Engineer: A phenylalanine on one strand of the target, a STAS/SEC14 domain-containing protein from bacteria, lies against several binder side chains.

The target is MNTLKIKSHIYTSESDDNLYFVIAIFVDEEAIADFDSYATCLAQLKQSVTSAGTYFILTCSCGVFECAGIYQGIRVVHHAKTIEWIIHQPQPHRVFIFDADDYKEAVNYGIDQIK

The starting minibinder is NRLREELLRALPELSPHTRRIVRRLIRHGSEEAYELARRIVNAYREVEGPELDDRIFEIAMEYRDSPSLRRVFRIR

Backbone model:
């Protein structure tokens, strides 16, 4: 099973001269999307805990869903004890499988970082 | 400036990620930027493994409302 971690992260953008406080998504200790192009939507992550669906967990870094042409979202599938992610954007296509309890804990931790 | 030169000498020992953060702060050049950069370098030397990223974030958050540094920091 894959390990999900959602946490605050500081990063420098190559496109401008700023330091960014971001919420980063790591799967198996690797960022799933570059921070210059994509941002994390915690509201979509929160909804994905309670029901299966397609969620815009990664959005344009400007904070608008459609800004970077992101229109597929991440497909989130609920099984008895696991939650599955099917990612078509960004490339490459990836499938991750998380323990359902660990998923809930990771998402809740990420949401608490903002407060 | 002794602190600036100390920071420049520390750059090669840093990971690419941490080096970019410290270099950006050196370029900003305020006294607070140098203080923050020094604390990040010290954290790099004291903390090993995955906890380093969390520690750097904690340190940087102490400065998020700094009048001199607030133009450098963005929330995304």
């Amino acid at each position: 099973m894959n390990t999900l971690k959602i946490k605050s992260h500081i990063y420098t953008s190559e496109s401008d001269d700023n330091l960014y406080f971001v919420i980063a998504i790591f799967v198996d200790e690797e960022a799933i999307a570059d921070f210059d192009s994509y941002a994390t939507c915690l509201a979509q992550l929160k909804q994905s805990v309670t029901s299966a669906g397609t969620y815009f967990i990664l959005t344009c870094s400007c904070g608008v869903f459609e800004c970077a042409g992101i229109y597929q979202g991440i497909r989130v599938v609920h099984h008895a004890k696991t939650i599955e992610w099917i990612i078509h954007q960004p490339q490459p296509h990836r499938v991750f499988i998380f323990d359902a309890d660990d998923y809930k804990e990771a998402v809740n931790y990420g949401i608490d970082q903002i407060k | 400036n002794r602190l600036r030169e100390e920071l420049l000498r520390a750059l090669p020992e840093l990971s690419p990620h941490t080096r970019r953060i410290v270099r950006r702060l050196i370029r900003h050049g305020s006294e607070e930027a140098y203080e923050l950069a020094r604390r990040i370098v010290n954290a790099y030397r004291e903390v090993e493994g995955p906890e380093l990223d969390d520690r750097i974030f904690e340190i940087a958050m102490e400065y998020r409302d700094s009048p001199s540094l607030r133009r450098v920091f963005r929330i995304r």

How do they meet?

Analyst: Two binder helices rest on the target's strands, and the binder's tail pairs with the backbone of target L19 and F21, that phenylalanine. All structures and binding effects here are computed estimates, untested by experiment. Each variant is compared with the template, the best design so far.

Engineer: Binder I21 sits in helix 2, against target I10 and L19. What does I21W do to binding?

Analyst: Predicted binding becomes much weaker, and no reliable pose emerges. Tryptophan is probably too bulky for this spot.

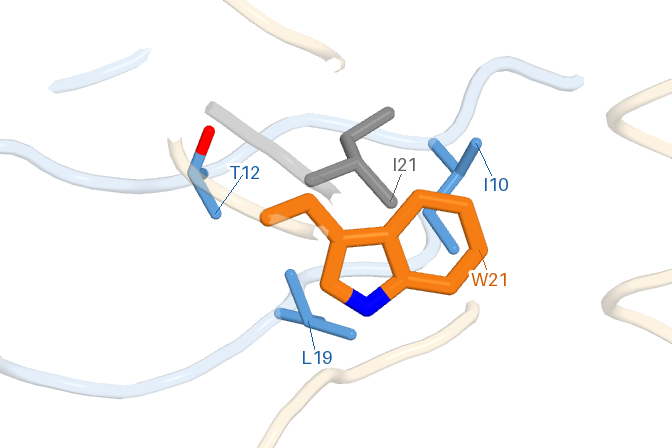
I21W laid onto the earlier pose near target I10, T12 and L19, with the old side chain gray, the new orange and target residues blue. Only one of the repeated predictions is pictured each time, with dashes for its possible hydrogen bonds; the discussion ignores those that don't recur across predictions.

Engineer: Binder R24, on that helix, touches target L19 and holds target D17 by a salt bridge and a hydrogen bond to its backbone. Does R24H reduce affinity?

Analyst: Yes, predicted affinity falls. Histidine keeps the hydrogen bond and adds target N18, but the salt bridge and some packing on target H9 and F21 disappear. A shorter, mostly neutral side chain may suit this acidic patch less well.

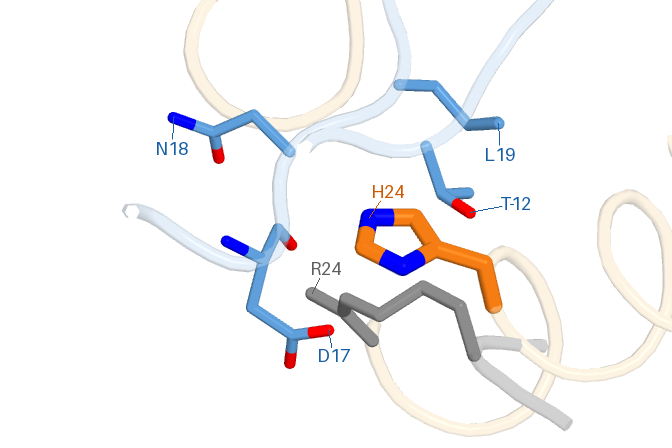
R24H beside target T12, D17, N18 and L19.

Engineer: Would I21E with R71N make the complex more or less stable? Binder R71, in helix 5, only grazes target N18.

Analyst: Far less stable in the prediction, with no dependable pose. A charge facing target I10 and L19 is a plausible cause, though the swaps aren't separated.

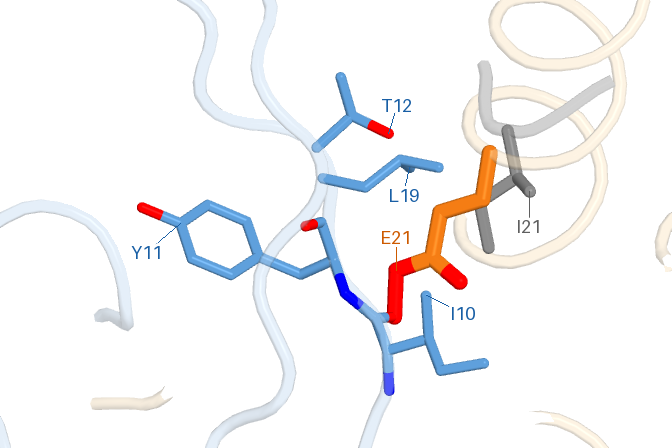
I21E near target I10, Y11, T12 and L19.

Engineer: Weaker or stronger with R24Q and F73W? Binder F73, on the tail strand, lies against target L19 and F21.

Analyst: Much weaker, as modelled, and the pose is uncertain. Lost charge, added bulk or both could be responsible.

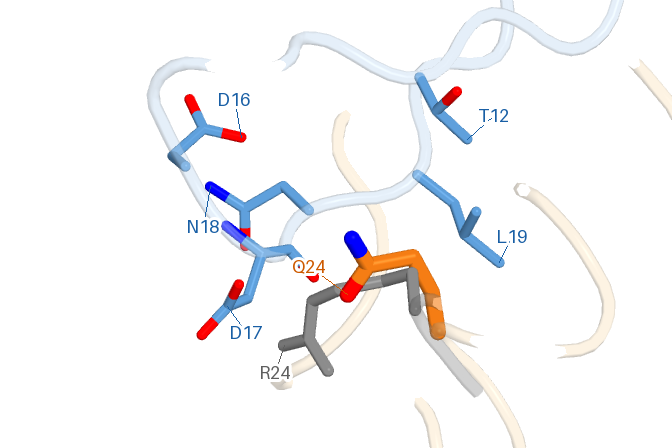
R24Q near target T12, D16, D17, N18 and L19.

Engineer: Binder R20, in helix 2, rests on target T12. What follows from R20Y?

Analyst: Predicted binding weakens. Without a trustworthy pose, I can only suggest that a rigid ring suits this polar edge less than a flexible cation does.

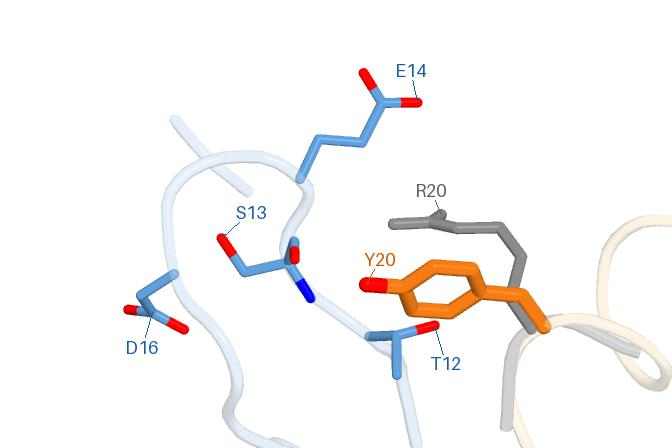
R20Y laid onto the earlier pose near target T12, S13, E14 and D16.

Engineer: Binder F57, in helix 4, covers target S8, H9 and F21, while binder H28 has no lasting contact. Do H28Q and F57T reduce affinity?

Analyst: No, predicted affinity rises, and this becomes the template. Binder T57 keeps target S8 and H9 and hydrogen-bonds to the backbone of target I10, although binder R24 loses its salt bridge. A small hydroxyl side chain plausibly suits that strand edge. Binder Q28 stays clear of the target, but a contribution isn't excluded.

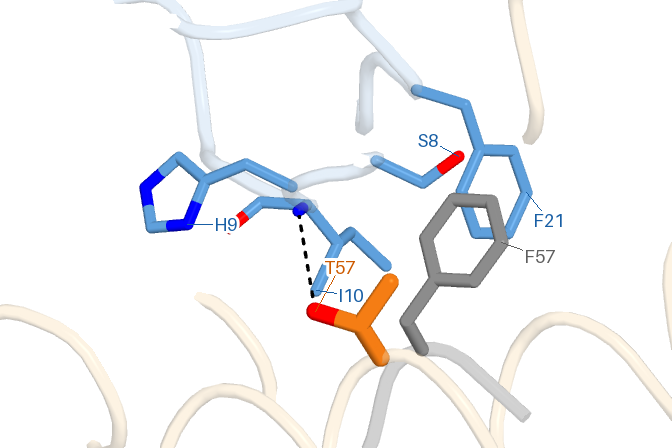
F57T beside target S8, H9, I10 and F21.

Engineer: Binder D54, in helix 4, forms a salt bridge with target K7. Is the complex more or less stable with D54Y and F73Y?

Analyst: Much less stable, by prediction. Binder Y54 touches target K7 and Y109 without the bridge, Y73 keeps the old partners, and T57 loses its hydrogen bond. The added bulk may disturb the fit, but neither swap is isolated.

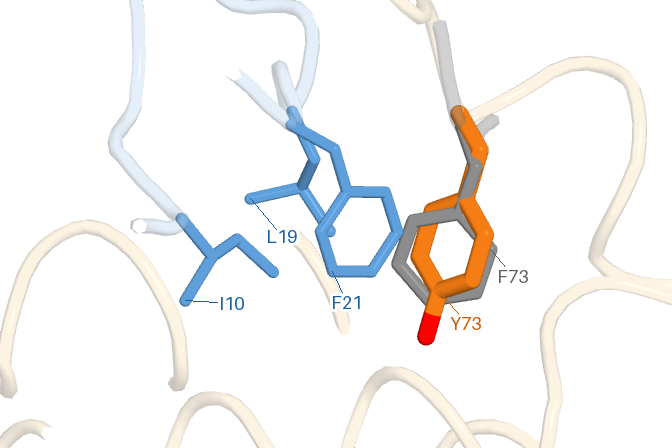
F73Y beside target I10, L19 and F21.

Engineer: Binder R20 now also bonds to the backbone of target S13. Weaker or stronger with R20K and F73G?

Analyst: Far weaker in the model. The lysine gains a salt bridge to target E14, but glycine hardly reaches target L19 and F21. I suspect the lost hydrophobic cover.

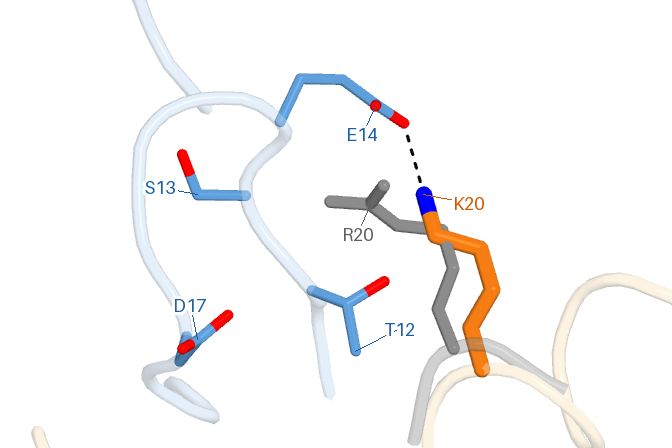
R20K beside target T12, S13, E14 and D17.

Engineer: Binder D53, in helix 4, has a salt bridge to target K7 and a hydrogen bond to target H9. What consequence does D53N have?

Analyst: Binding is predicted to weaken. Asparagine merely rests on target H9, with both bonds gone. Since the size is similar, the charge probably matters.

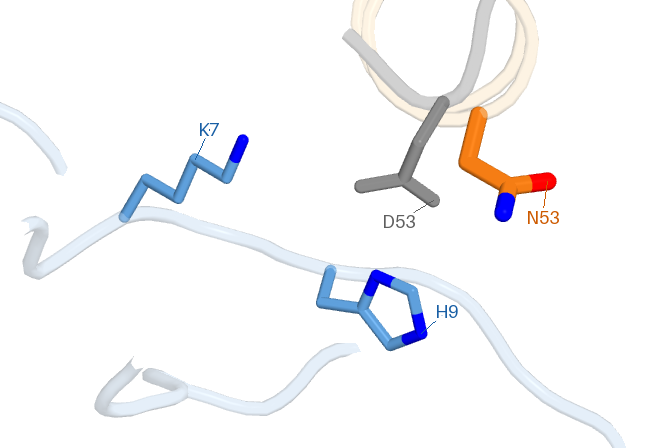
D53N beside target K7 and H9.

Engineer: Binder V72, ending helix 5, meets target L19 through both side chain and backbone. Does V72A together with D53N reduce affinity?

Analyst: Yes, computed affinity drops. Alanine keeps only the backbone bond, and binder N53 has no stable contact. D53N is unfavorable alone, so the cost of V72A is unclear.

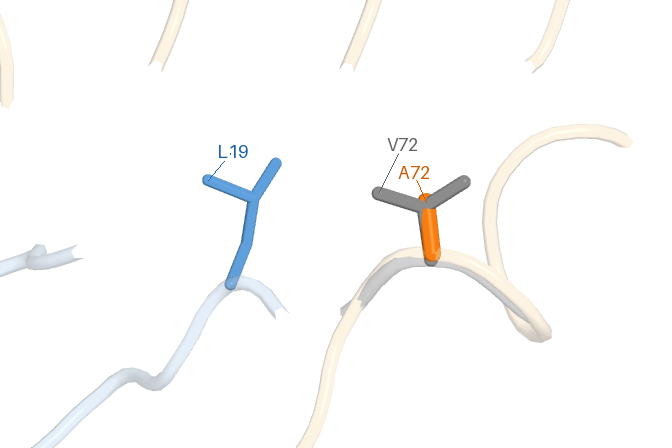
V72A beside target L19.

Engineer: Would D54P, replacing the other aspartate bridging to target K7, leave the complex more or less stable?

Analyst: Far less stable, the prediction says. Proline scarcely touches target K7. It also lacks a backbone NH, so distortion of helix 4 may matter more than the lost bridge.

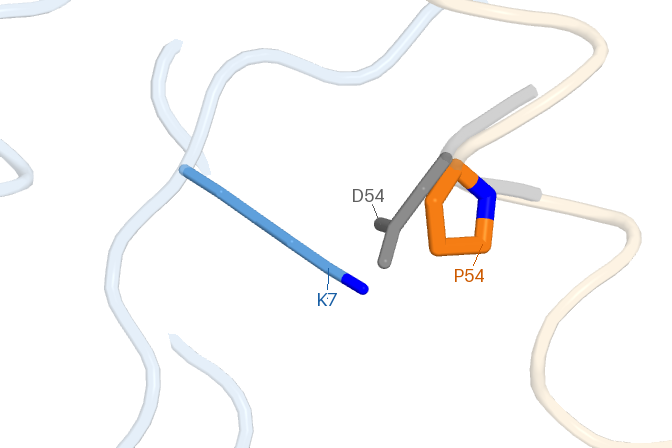
D54P beside target K7.

Engineer: Binder I56, also in helix 4, just brushes target I10. Weaker or stronger with D53P and I56T?

Analyst: Weaker, as computed. Threonine remains marginal, and proline loses the bonds to target K7 and H9. That fits a need for the carboxylate, though helix strain or I56T could contribute.

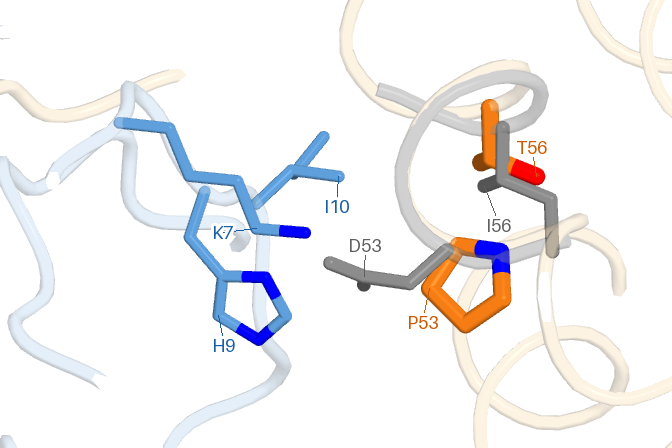
D53P and I56T beside target K7, H9 and I10.

Engineer: Binder T57 touches target S8 and H9 and bonds to the backbone of target I10. How does T57I affect binding?

Analyst: Predicted binding becomes much weaker. Isoleucine adds packing on target I10 and F21 but cannot make the hydrogen bond. This single swap suggests the hydroxyl is worth more than extra hydrophobic contact.

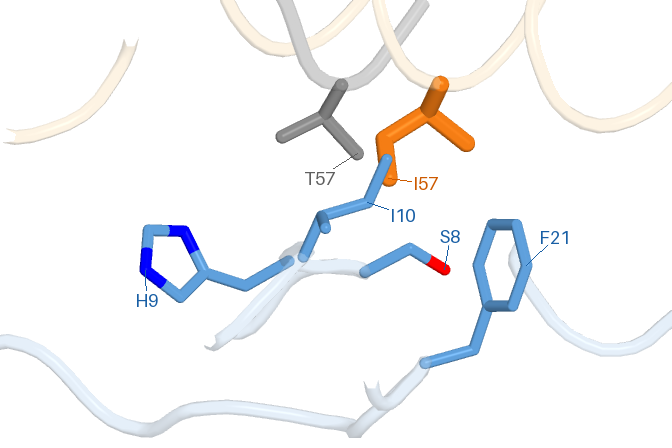
T57I beside target S8, H9, I10 and F21.

Engineer: Binder L25, in helix 2, touches target L19, and binder M61, in helix 4, touches target F21. Do L25I and M61V reduce affinity?

Analyst: Yes, modelled affinity declines. Both keep their partners, but binder H17 and R24 lose their bonds to the backbone of target I10 and D17. Branching near the backbone may shift the helices, with either swap responsible.

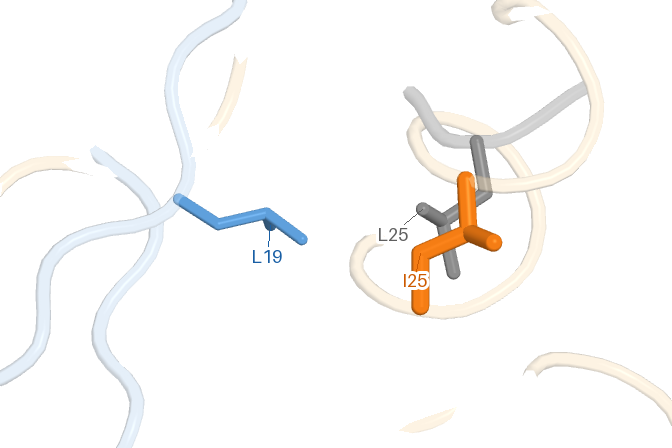
L25I beside target L19.

Engineer: More or less stable with M61Y, at that same contact with target F21?

Analyst: More stable in the prediction, so it becomes the template. Tyrosine stays on target F21, binder T57 now reaches it too, and binder H17 gains target H9. Ring-to-ring packing may seat the helix better.

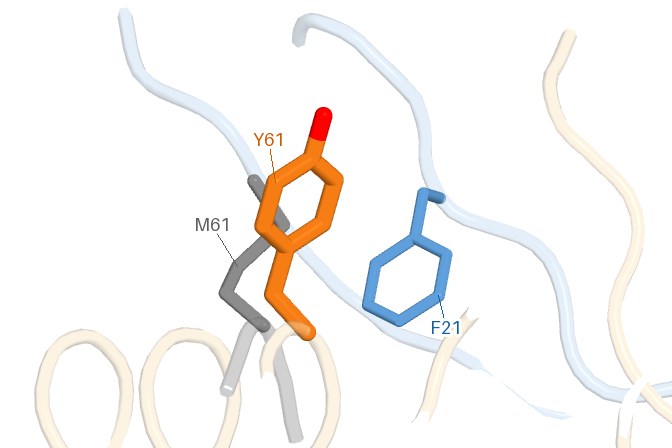
M61Y beside target F21.

Engineer: Binder D54 now bridges to target K5 and K7, and binder F73 still covers target L19 and F21. Weaker or stronger with D54T and F73L?

Analyst: Predicted to be stronger, and both swaps enter the template. Threonine only skims target K7 and Y109, leucine keeps both hydrophobic partners, and binder R20 gains salt bridges to target E14 and D17. Leucine may fit more easily than a ring. Credit can't be divided, but the bridges from position 54 appear dispensable here.

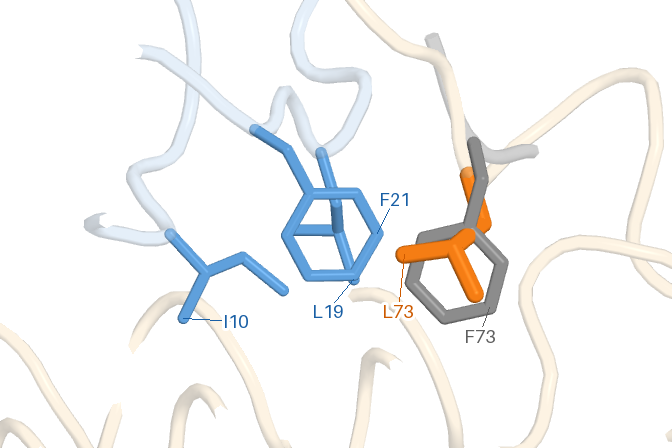
F73L beside target I10, L19 and F21.

Engineer: Binder A60, in helix 4, touches target F21, and binder R20 has those bridges. What consequence do R20E and A60Y have?

Analyst: Predicted binding weakens. Tyrosine adds contacts with target I10 and L19, including a backbone hydrogen bond, but glutamate loses both bridges. Repulsion from the target's acidic residues may outweigh the gain, or the ring may crowd the site.

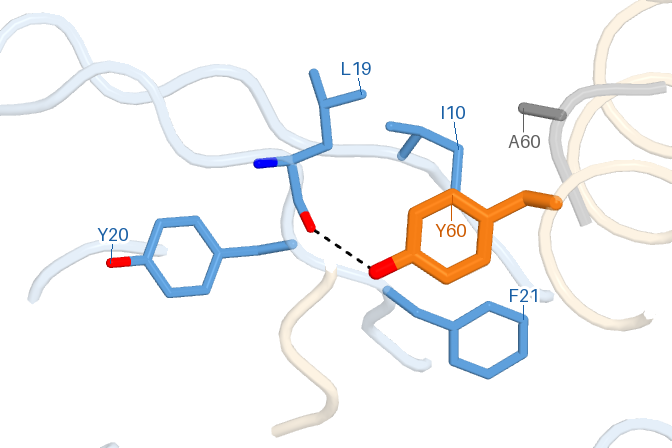
A60Y beside target I10, L19, Y20 and F21.

Engineer: Which design comes out best?

Analyst: The one carrying H28Q, D54T, F57T, M61Y and F73L, predicted to bind far better than the start, with a confidently modelled interface.

Its sequence is NRLREELLRALPELSPHTRRIVRRLIRQGSEEAYELARRIVNAYREVEGPELDTRITEIAYEYRDSPSLRRVLRIR

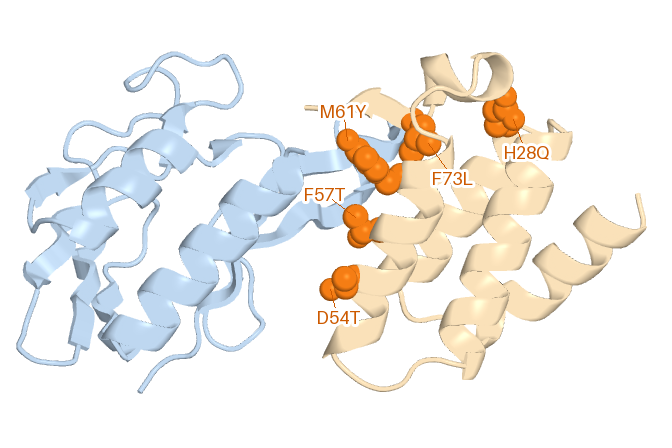
The final complex, with the target pale blue, the binder pale orange and changed side chains as orange spheres.

Engineer: What does this target want from a binder?

Analyst: The predictions favor hydrophobic cover for target L19 and F21, supplied by binder I21, L25, A60, Y61, V72, L73 and I75. Beside it, the backbone of binder V72, R74 and R76 pairs with the target's strand.

Around that core, they favor threonine at binder 57 for the backbone of target I10, aspartate at binder 53 for target K7 and H9, and arginines at binder 20 and 24 near target E14 and D17. Binder 54 can do without a charge.

They disfavor tryptophan at binder 21, isoleucine at 57 and proline in helix 4. Less certainly, since these come from paired swaps, they disfavor acids at binder 20 or 21, and glycine or larger aromatics at 73.